The target is shikimate kinase from Gemmatimonadota, an enzyme of the pathway that makes aromatic amino acids. Its binding site here spans several helices and loops, with both nonpolar and charged residues.

Target sequence: MTESAVNRVVLVGFMGAGKTSVGRALAAQLGWRFFDLDHEIVSRSGRSIRDWFSDLGESAFRREEASVAQELLSEDEIVLATGGGWAAEPGRLSRLHASTLSVWLEVDAEESLRRAGRDVIERPLLSRDIGVQAARGLLESRRTAYALASLRVDTNGKSIEDVTSHILENFELSAVKTEPQ

Starting minibinder, 75 residues: MTDEEIKEELRKMAQKFASGEWSFARFRYRVKKLFRENKSEMSPELIEELEEFIEFLTEQLPESDIEAEKREAQQ

Structure prediction before any mutation:
Amino acid sequence: MTESAVNRVVLVGFMGAGKTSVGRALAAQLGWRFFDLDHEIVSRSGRSIRDWFSDLGESAFRREEASVAQELLSEDEIVLATGGGWAAEPGRLSRLHASTLSVWLEVDAEESLRRAGRDVIERPLLSRDIGVQAARGLLESRRTAYALASLRVDTNGKSIEDVTSHILENFELSAVKTEPQ
Amino acid sequence: MTDEEIKEELRKMAQKFASGEWSFARFRYRVKKLFRENKSEMSPELIEELEEFIEFLTEQLPESDIEAEKREAQQ
């Protein structure tokens, strides 16, 4: 009889997984608000991510990232797209409130670089092999953390619409308001 | 180091990272070190590409690895 209600979605995964695009589409289908964590940090501070690291340091950025995410995830009816590093911190996903659906948008390392515009074919000096090997290392270093997400969705070879529909099917939408926007 | 020598070193470093021989913190630290120590000898195009690569790596570093990188820098 009792069903779990999903009141928030957090999208995690490697760069190029489509977190922002899928997140916008999902929020639109649910009639929920959409947030991009990095964009929120920039908007609130007036400081680009690059300037955060150069002016205040990496630790300061990570603390702000954690603080903003915690604030947003206390809201209802939101979809939050996160940066690739937020969910990589051990224990982050396992401590989410039960009403938060975490979704790992999975993408191959090579495809990740192509989608993010880091394909070495367009770079005269760095080889594709260097970029692909670095992306593989990063993805492998994060896989255990991402795997803690409640739902895993393979995005390779799928449209935004396909991925969004997959997430919605796993929502048990009878417990969540789904008015189109 | 020449552009070609730098690229070969980067290739070796990336392979160590992908294989798990090096942690992310070590990989990023060593890439930054290679860049800083050889920047004056690099072509402007390689400088730009490496700056973008280092920026990408910076955005990927979780909090726990930040402390590990600090230890690498102190050695």

All structures and binding effects are computational predictions, and none comes from experiment. Each candidate is made from and compared with the baseline, the best design so far. Replacements are always in the binder.

## Candidate 1

Does E to Q at position 49 make the binder stickier?

Prediction: No, about equally sticky. In helix 3, both side chains hydrogen-bond to the backbone of target L125 and L126, which suggests that these bonds need no negative charge. The baseline keeps E49.

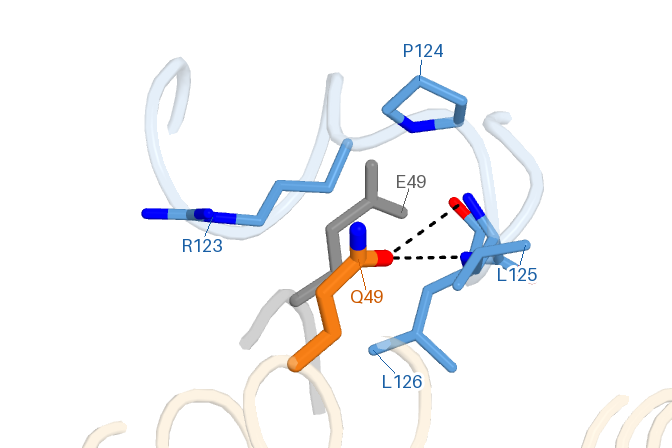
E (gray) to Q (orange) at position 49, with target R123, P124, L125 and L126 (blue). In every panel, a dashed line is a polar contact in that particular model; the text counts only contacts that most of the models share.

## Candidate 2

Imagine the baseline with F to W at position 17 and E to N at position 67. How does its affinity compare?

Prediction: Far lower. Binder F17 in helix 1 rests against target A134, G137 and L138, while binder E67 in helix 4 makes no lasting contact. The candidate cannot be placed reliably on the target. Tryptophan may be too bulky here, but neither replacement is tested alone. Both are dropped.

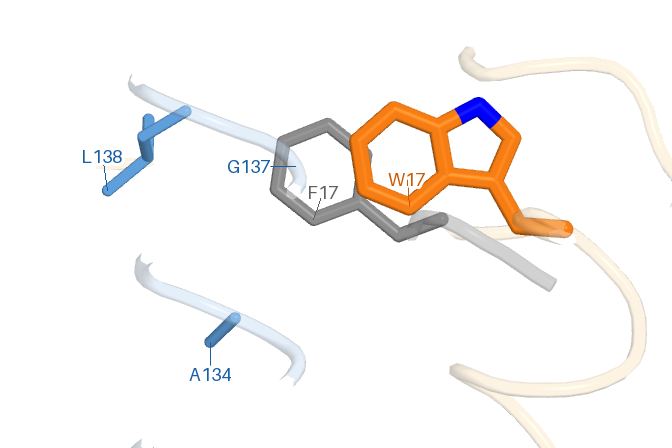
F to W at position 17, overlaid on the earlier pose, with target A134, G137 and L138.

## Candidate 3

Is E to L at position 55 enhancing, neutral or detrimental for affinity?

Prediction: Enhancing. Glutamate in helix 3 lies against target R50, and leucine reaches target F53 as well. A nonpolar side chain probably suits that aromatic ring and the hydrocarbon stem of the arginine. L55 joins the baseline.

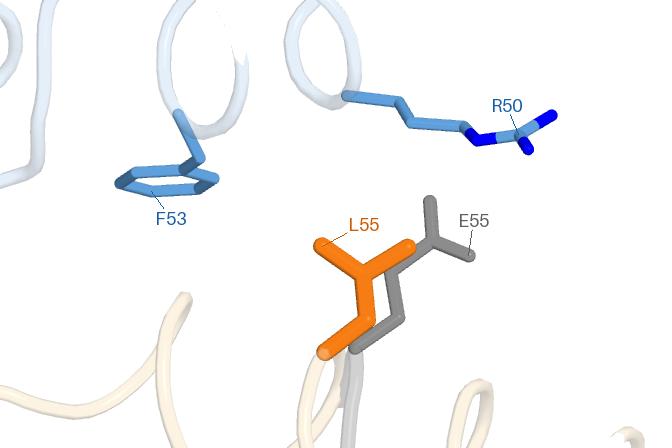
E to L at position 55, with target R50 and F53.

## Candidate 4

Does K to V at position 7 give a stronger binder or a weaker one?

Prediction: A stronger binder. Lysine in helix 1 touches target L125 and hydrogen-bonds to its backbone, whereas valine only grazes target L125, L126 and I130. Binder R11 gains a hydrogen bond to target S127, so the benefit may be indirect. V7 is carried forward.

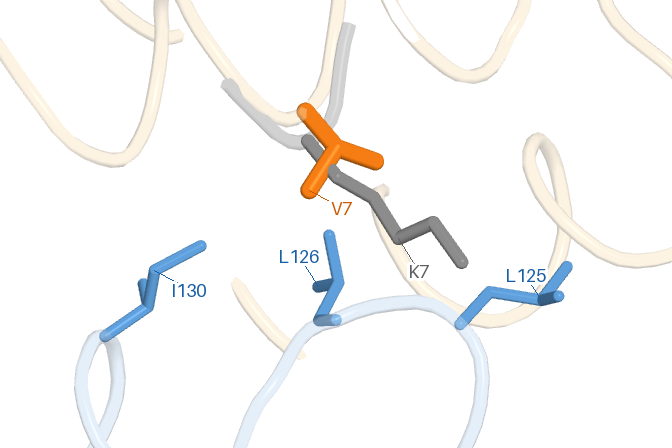
K to V at position 7, with target L125, L126 and I130.

## Candidate 5

Is F to V at position 53 an upgrade for binding?

Prediction: No, it is a downgrade. The ring in helix 3 sits against target L126, I130 and A134, but valine only brushes target V120 and L126. Binder E52 also loses its salt bridge to target R123. The smaller side chain probably leaves nonpolar space unfilled, and the baseline keeps its phenylalanine.

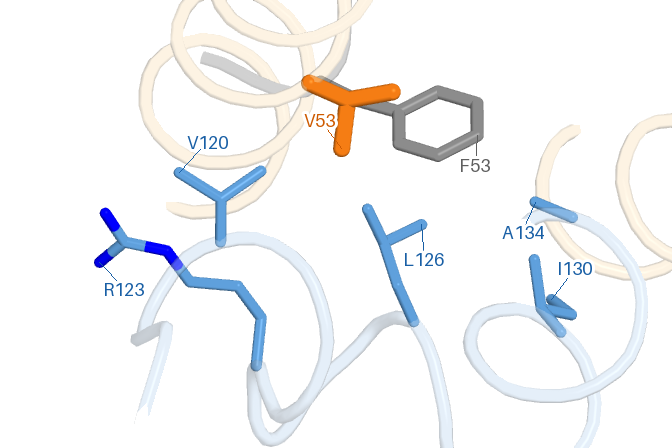
F to V at position 53, with target V120, R123, L126, I130 and A134.

## Candidate 6

With F to L at position 24 and L to M at position 55, does the binder lose grip?

Prediction: No, its grip stays about the same. Position 24 in helix 2 still meets target L138, and position 55 still meets target R50. Both seem to tolerate another sizeable nonpolar side chain. Neither replacement is kept.

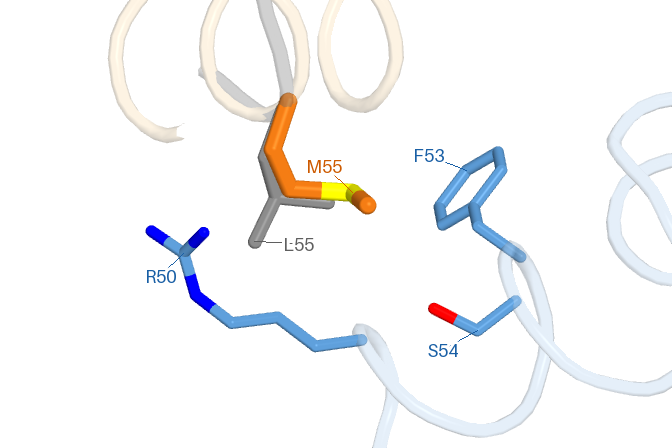
L to M at position 55, with target R50, F53 and S54.

## Candidate 7

Do A to N at position 18 and S to P at position 64 make the binder stickier?

Prediction: No, far less sticky. Position 18 in helix 1 stays against target Q133. In helix 4, serine hydrogen-bonds to target E89 through both backbone and side chain, while proline has no steady contact. The binder shifts, and its Q60 loses a hydrogen bond to target R142. Proline, lacking both a backbone NH and a hydroxyl, is a plausible cause, though the pairing leaves this unproven. Both are dropped.

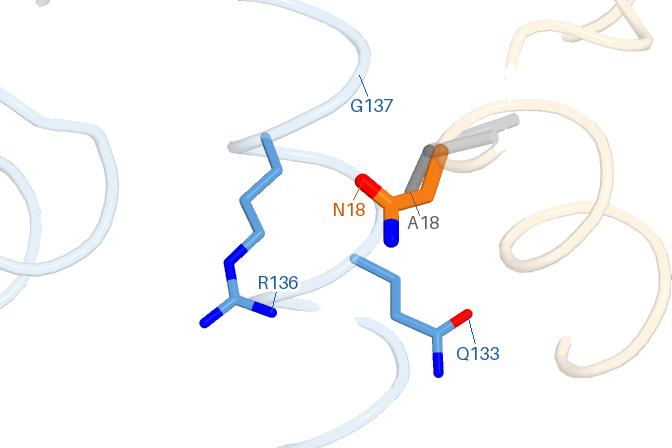
A to N at position 18, with target Q133, R136 and G137.

## Candidate 8

Imagine a binder differing from the baseline only by L to R at position 50. How does its affinity compare?

Prediction: Roughly unchanged. Leucine in helix 3 leans on target L126, which arginine scarcely reaches. Binder A14 loses target I130, but binder F56 gains target L113 and A135, perhaps compensating. The baseline keeps L50.

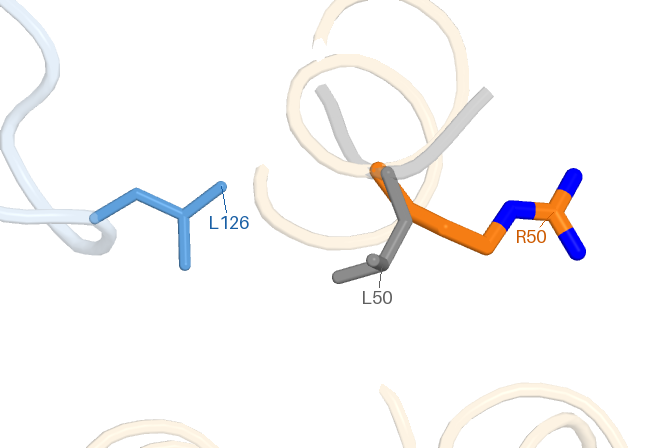
L to R at position 50, with target L126.

## Candidate 9

Taken together, are F to Y at position 24 and L to Q at position 46 enhancing, neutral or detrimental?

Prediction: Neutral. Tyrosine preserves the contact with target L138. Glutamine in helix 3 keeps target L125 but loses L126, while binder I6, V7 and L50 close in on L125 and may offset the loss. The baseline stands.

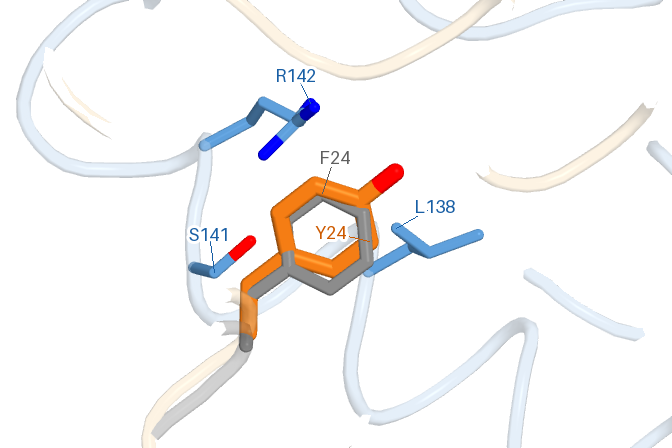
F to Y at position 24, with target L138, S141 and R142.

## Candidate 10

Which better describes the candidate with L to M at position 61, a stronger binder or a weaker one?

Prediction: A stronger binder. Either loop residue hydrogen-bonds through its backbone to target R62, and binder E52 loses a salt bridge to target R123. These contacts do not explain the gain. M61 enters the baseline.

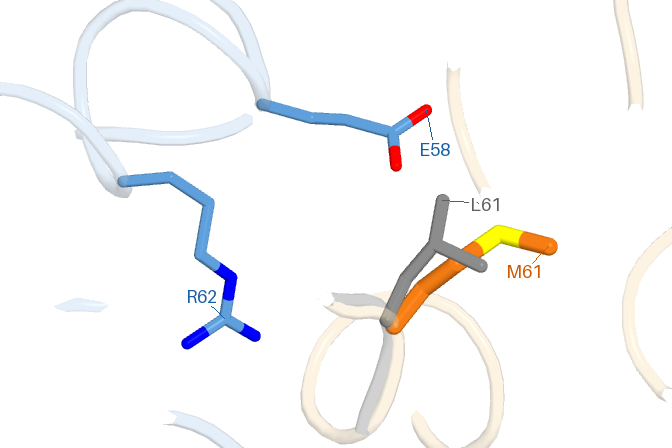
L to M at position 61, with target E58 and R62.

## Candidate 11

Is F to W at position 56 an upgrade over the baseline?

Prediction: No, it is a sideways move. Phenylalanine in helix 3 touches target M15 and L138, and tryptophan adds target L113, V120, A134 and A135. Wider contact does not by itself raise predicted affinity, and the replacement is not kept.

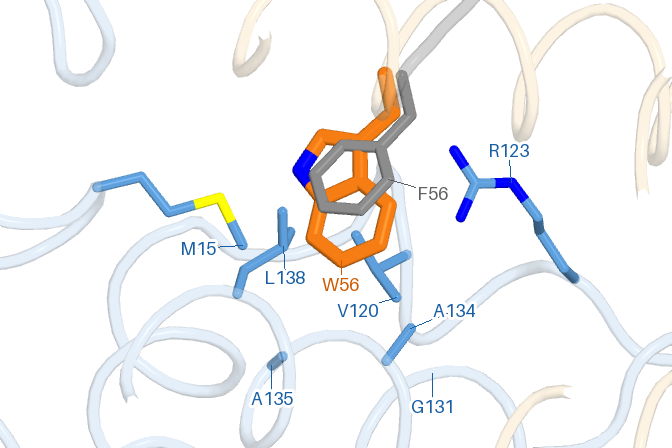
F to W at position 56, with target residues including M15, V120, A134, A135 and L138.

## Candidate 12

If M to P at position 61 is made, does the binder lose grip?

Prediction: Yes, its grip loosens. The backbone hydrogen bond to target R62 disappears and the binder moves, parting its T58 from target E58 and its E59 from target F53. Proline's ring probably restricts the loop shape that this bond needs. The baseline keeps M61.

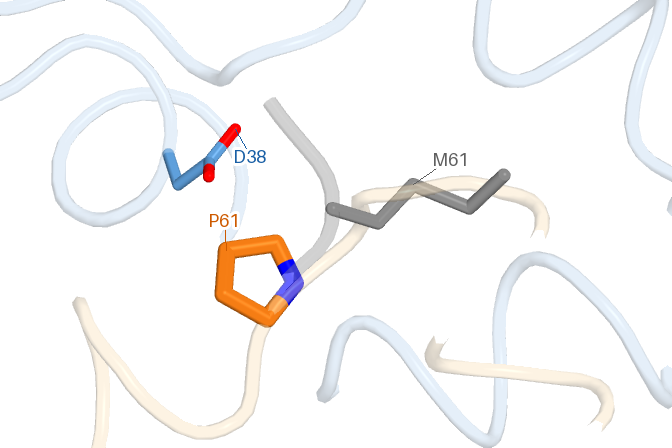
M to P at position 61, with the old binder overlaid on the new pose and target D38 drawn.

## Candidate 13

Do F to E at position 56 and P to S at position 62 make the binder stickier?

Prediction: Yes, stickier. Position 56 trades nonpolar contact with target M15 and L138 for a salt bridge to target R123. Position 62, in the loop, stays against target A88 and E89. The charge pair or a more flexible loop could help, but their effects cannot be separated. Both replacements are carried forward.

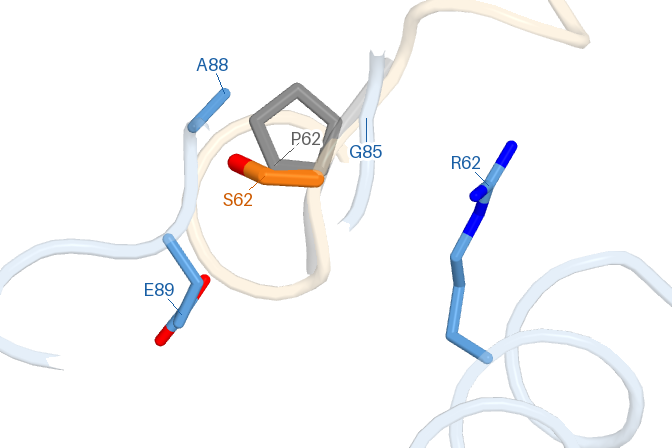
P to S at position 62, with target R62, G85, A88 and E89.

## Candidate 14

Imagine the baseline changed only by F to R at position 27. How does its affinity compare?

Prediction: Far lower. Phenylalanine in helix 2 rests on target A134, and with arginine no dependable binding arrangement emerges. A charge in this nonpolar spot may disrupt the interface or the binder's own helix packing. The baseline keeps F27.

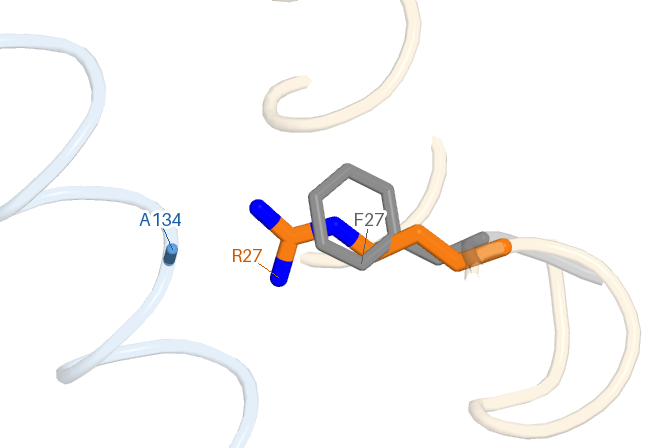
F to R at position 27, with target A134.

## Candidate 15

Is the effect of M to I at position 61 enhancing, neutral or detrimental?

Prediction: Neutral. Isoleucine retains the backbone hydrogen bond to target R62. The loop seems to tolerate side chains that preserve this bond, although that does not explain why leucine fares less well. M61 stays in the baseline.

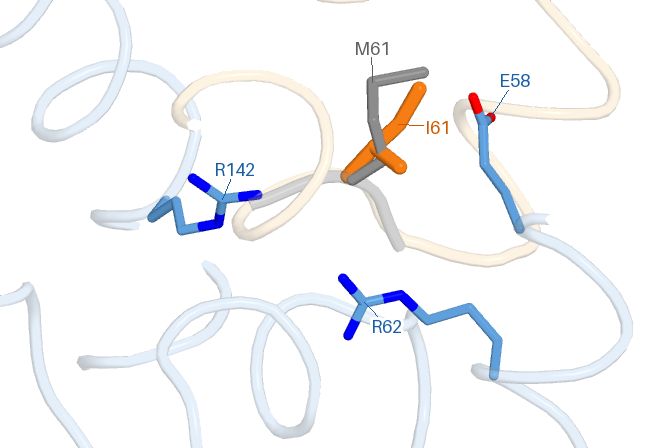
M to I at position 61, with target E58, R62 and R142.

## Candidate 16

Do R to K at position 28 and E to L at position 45 give a stronger binder or a weaker one?

Prediction: Neither; it binds about equally. Lysine in helix 2 keeps the positive charge and the salt bridge to target E58. Leucine in helix 3 settles against target L125, which glutamate only skims, yet the pair brings no clear gain. Neither is kept.

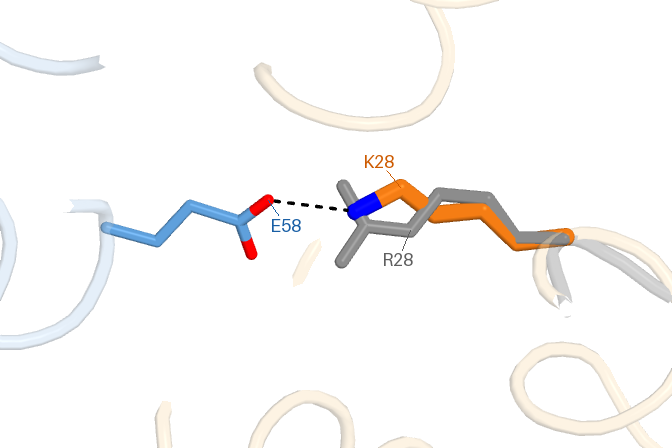
R to K at position 28, with target E58.

## Candidate 17

Are R to N at position 11 and L to I at position 50 an upgrade for binding?

Prediction: No, a sideways move. Arginine in helix 1 hydrogen-bonds to target S127, forms a salt bridge with target D129 and touches target I130. Asparagine keeps only the last contact, while isoleucine still meets target L126. The polar bonds may add little, or new packing by binder F24 and F53 may compensate. The baseline is unchanged.

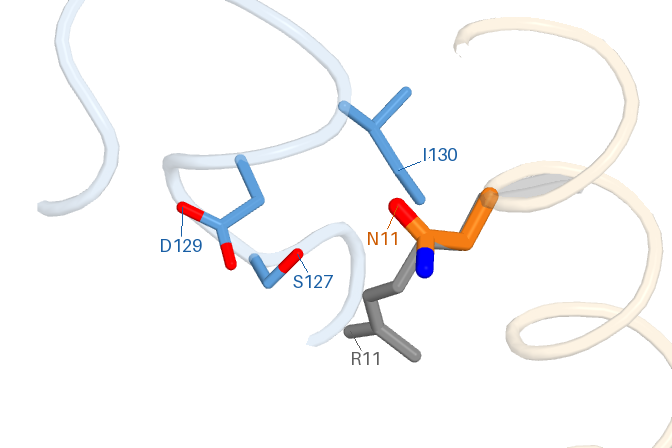
R to N at position 11, with target S127, D129 and I130.

## Candidate 18

With E to N at position 59, does the binder lose grip?

Prediction: No, its grip stays much the same. Both helix 3 residues lie against target F53 and hydrogen-bond through the backbone to target R62, contacts that apparently need no charge. The baseline keeps E59.

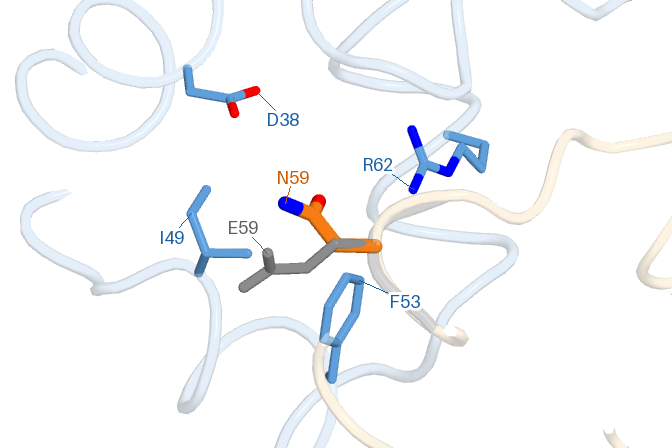
E to N at position 59, with target D38, I49, F53 and R62.

## What this target wants

The best design is candidate 13, which carries V7, L55, E56, M61 and S62 and is predicted to bind far better than the start.

Final sequence: MTDEEIVEELRKMAQKFASGEWSFARFRYRVKKLFRENKSEMSPELIEELEEFILELTEQMSESDIEAEKREAQQ

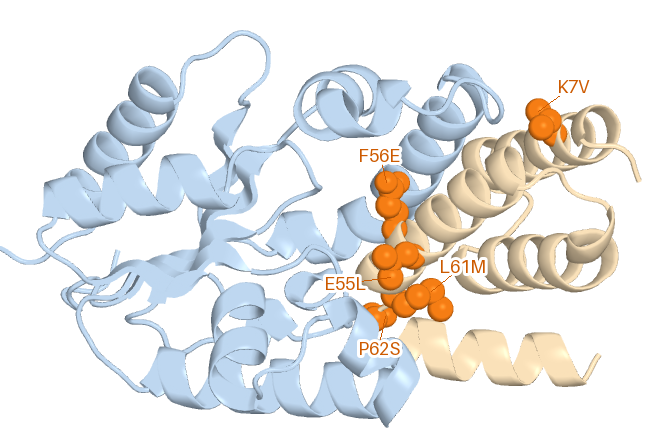
The final complex, with the target pale blue, the binder pale orange and side chains that differ from the start as orange spheres.

The predictions favor phenylalanine at binder positions 27 and 53, and probably 17, over the nonpolar surface formed by target L126, A134 and L138. They also favor a nonpolar side chain at position 55, beside target R50 and F53, and valine over lysine at position 7. Glutamate at position 56, facing target R123, is favored together with serine at position 62.

Binder positions 58 to 64 appear to anchor the interface through backbone hydrogen bonds to target R62, E89 and R142, with methionine or isoleucine preferred at 61. Elsewhere the modelled interface accepts several bulky side chains at position 24, either arginine or lysine at 28, and glutamate or glutamine at 49.

The predictions argue against arginine at position 27, a small side chain such as valine at 53, and proline at 61. Tryptophan at 17 and proline at 64 are also suspect, though each appears only alongside another replacement.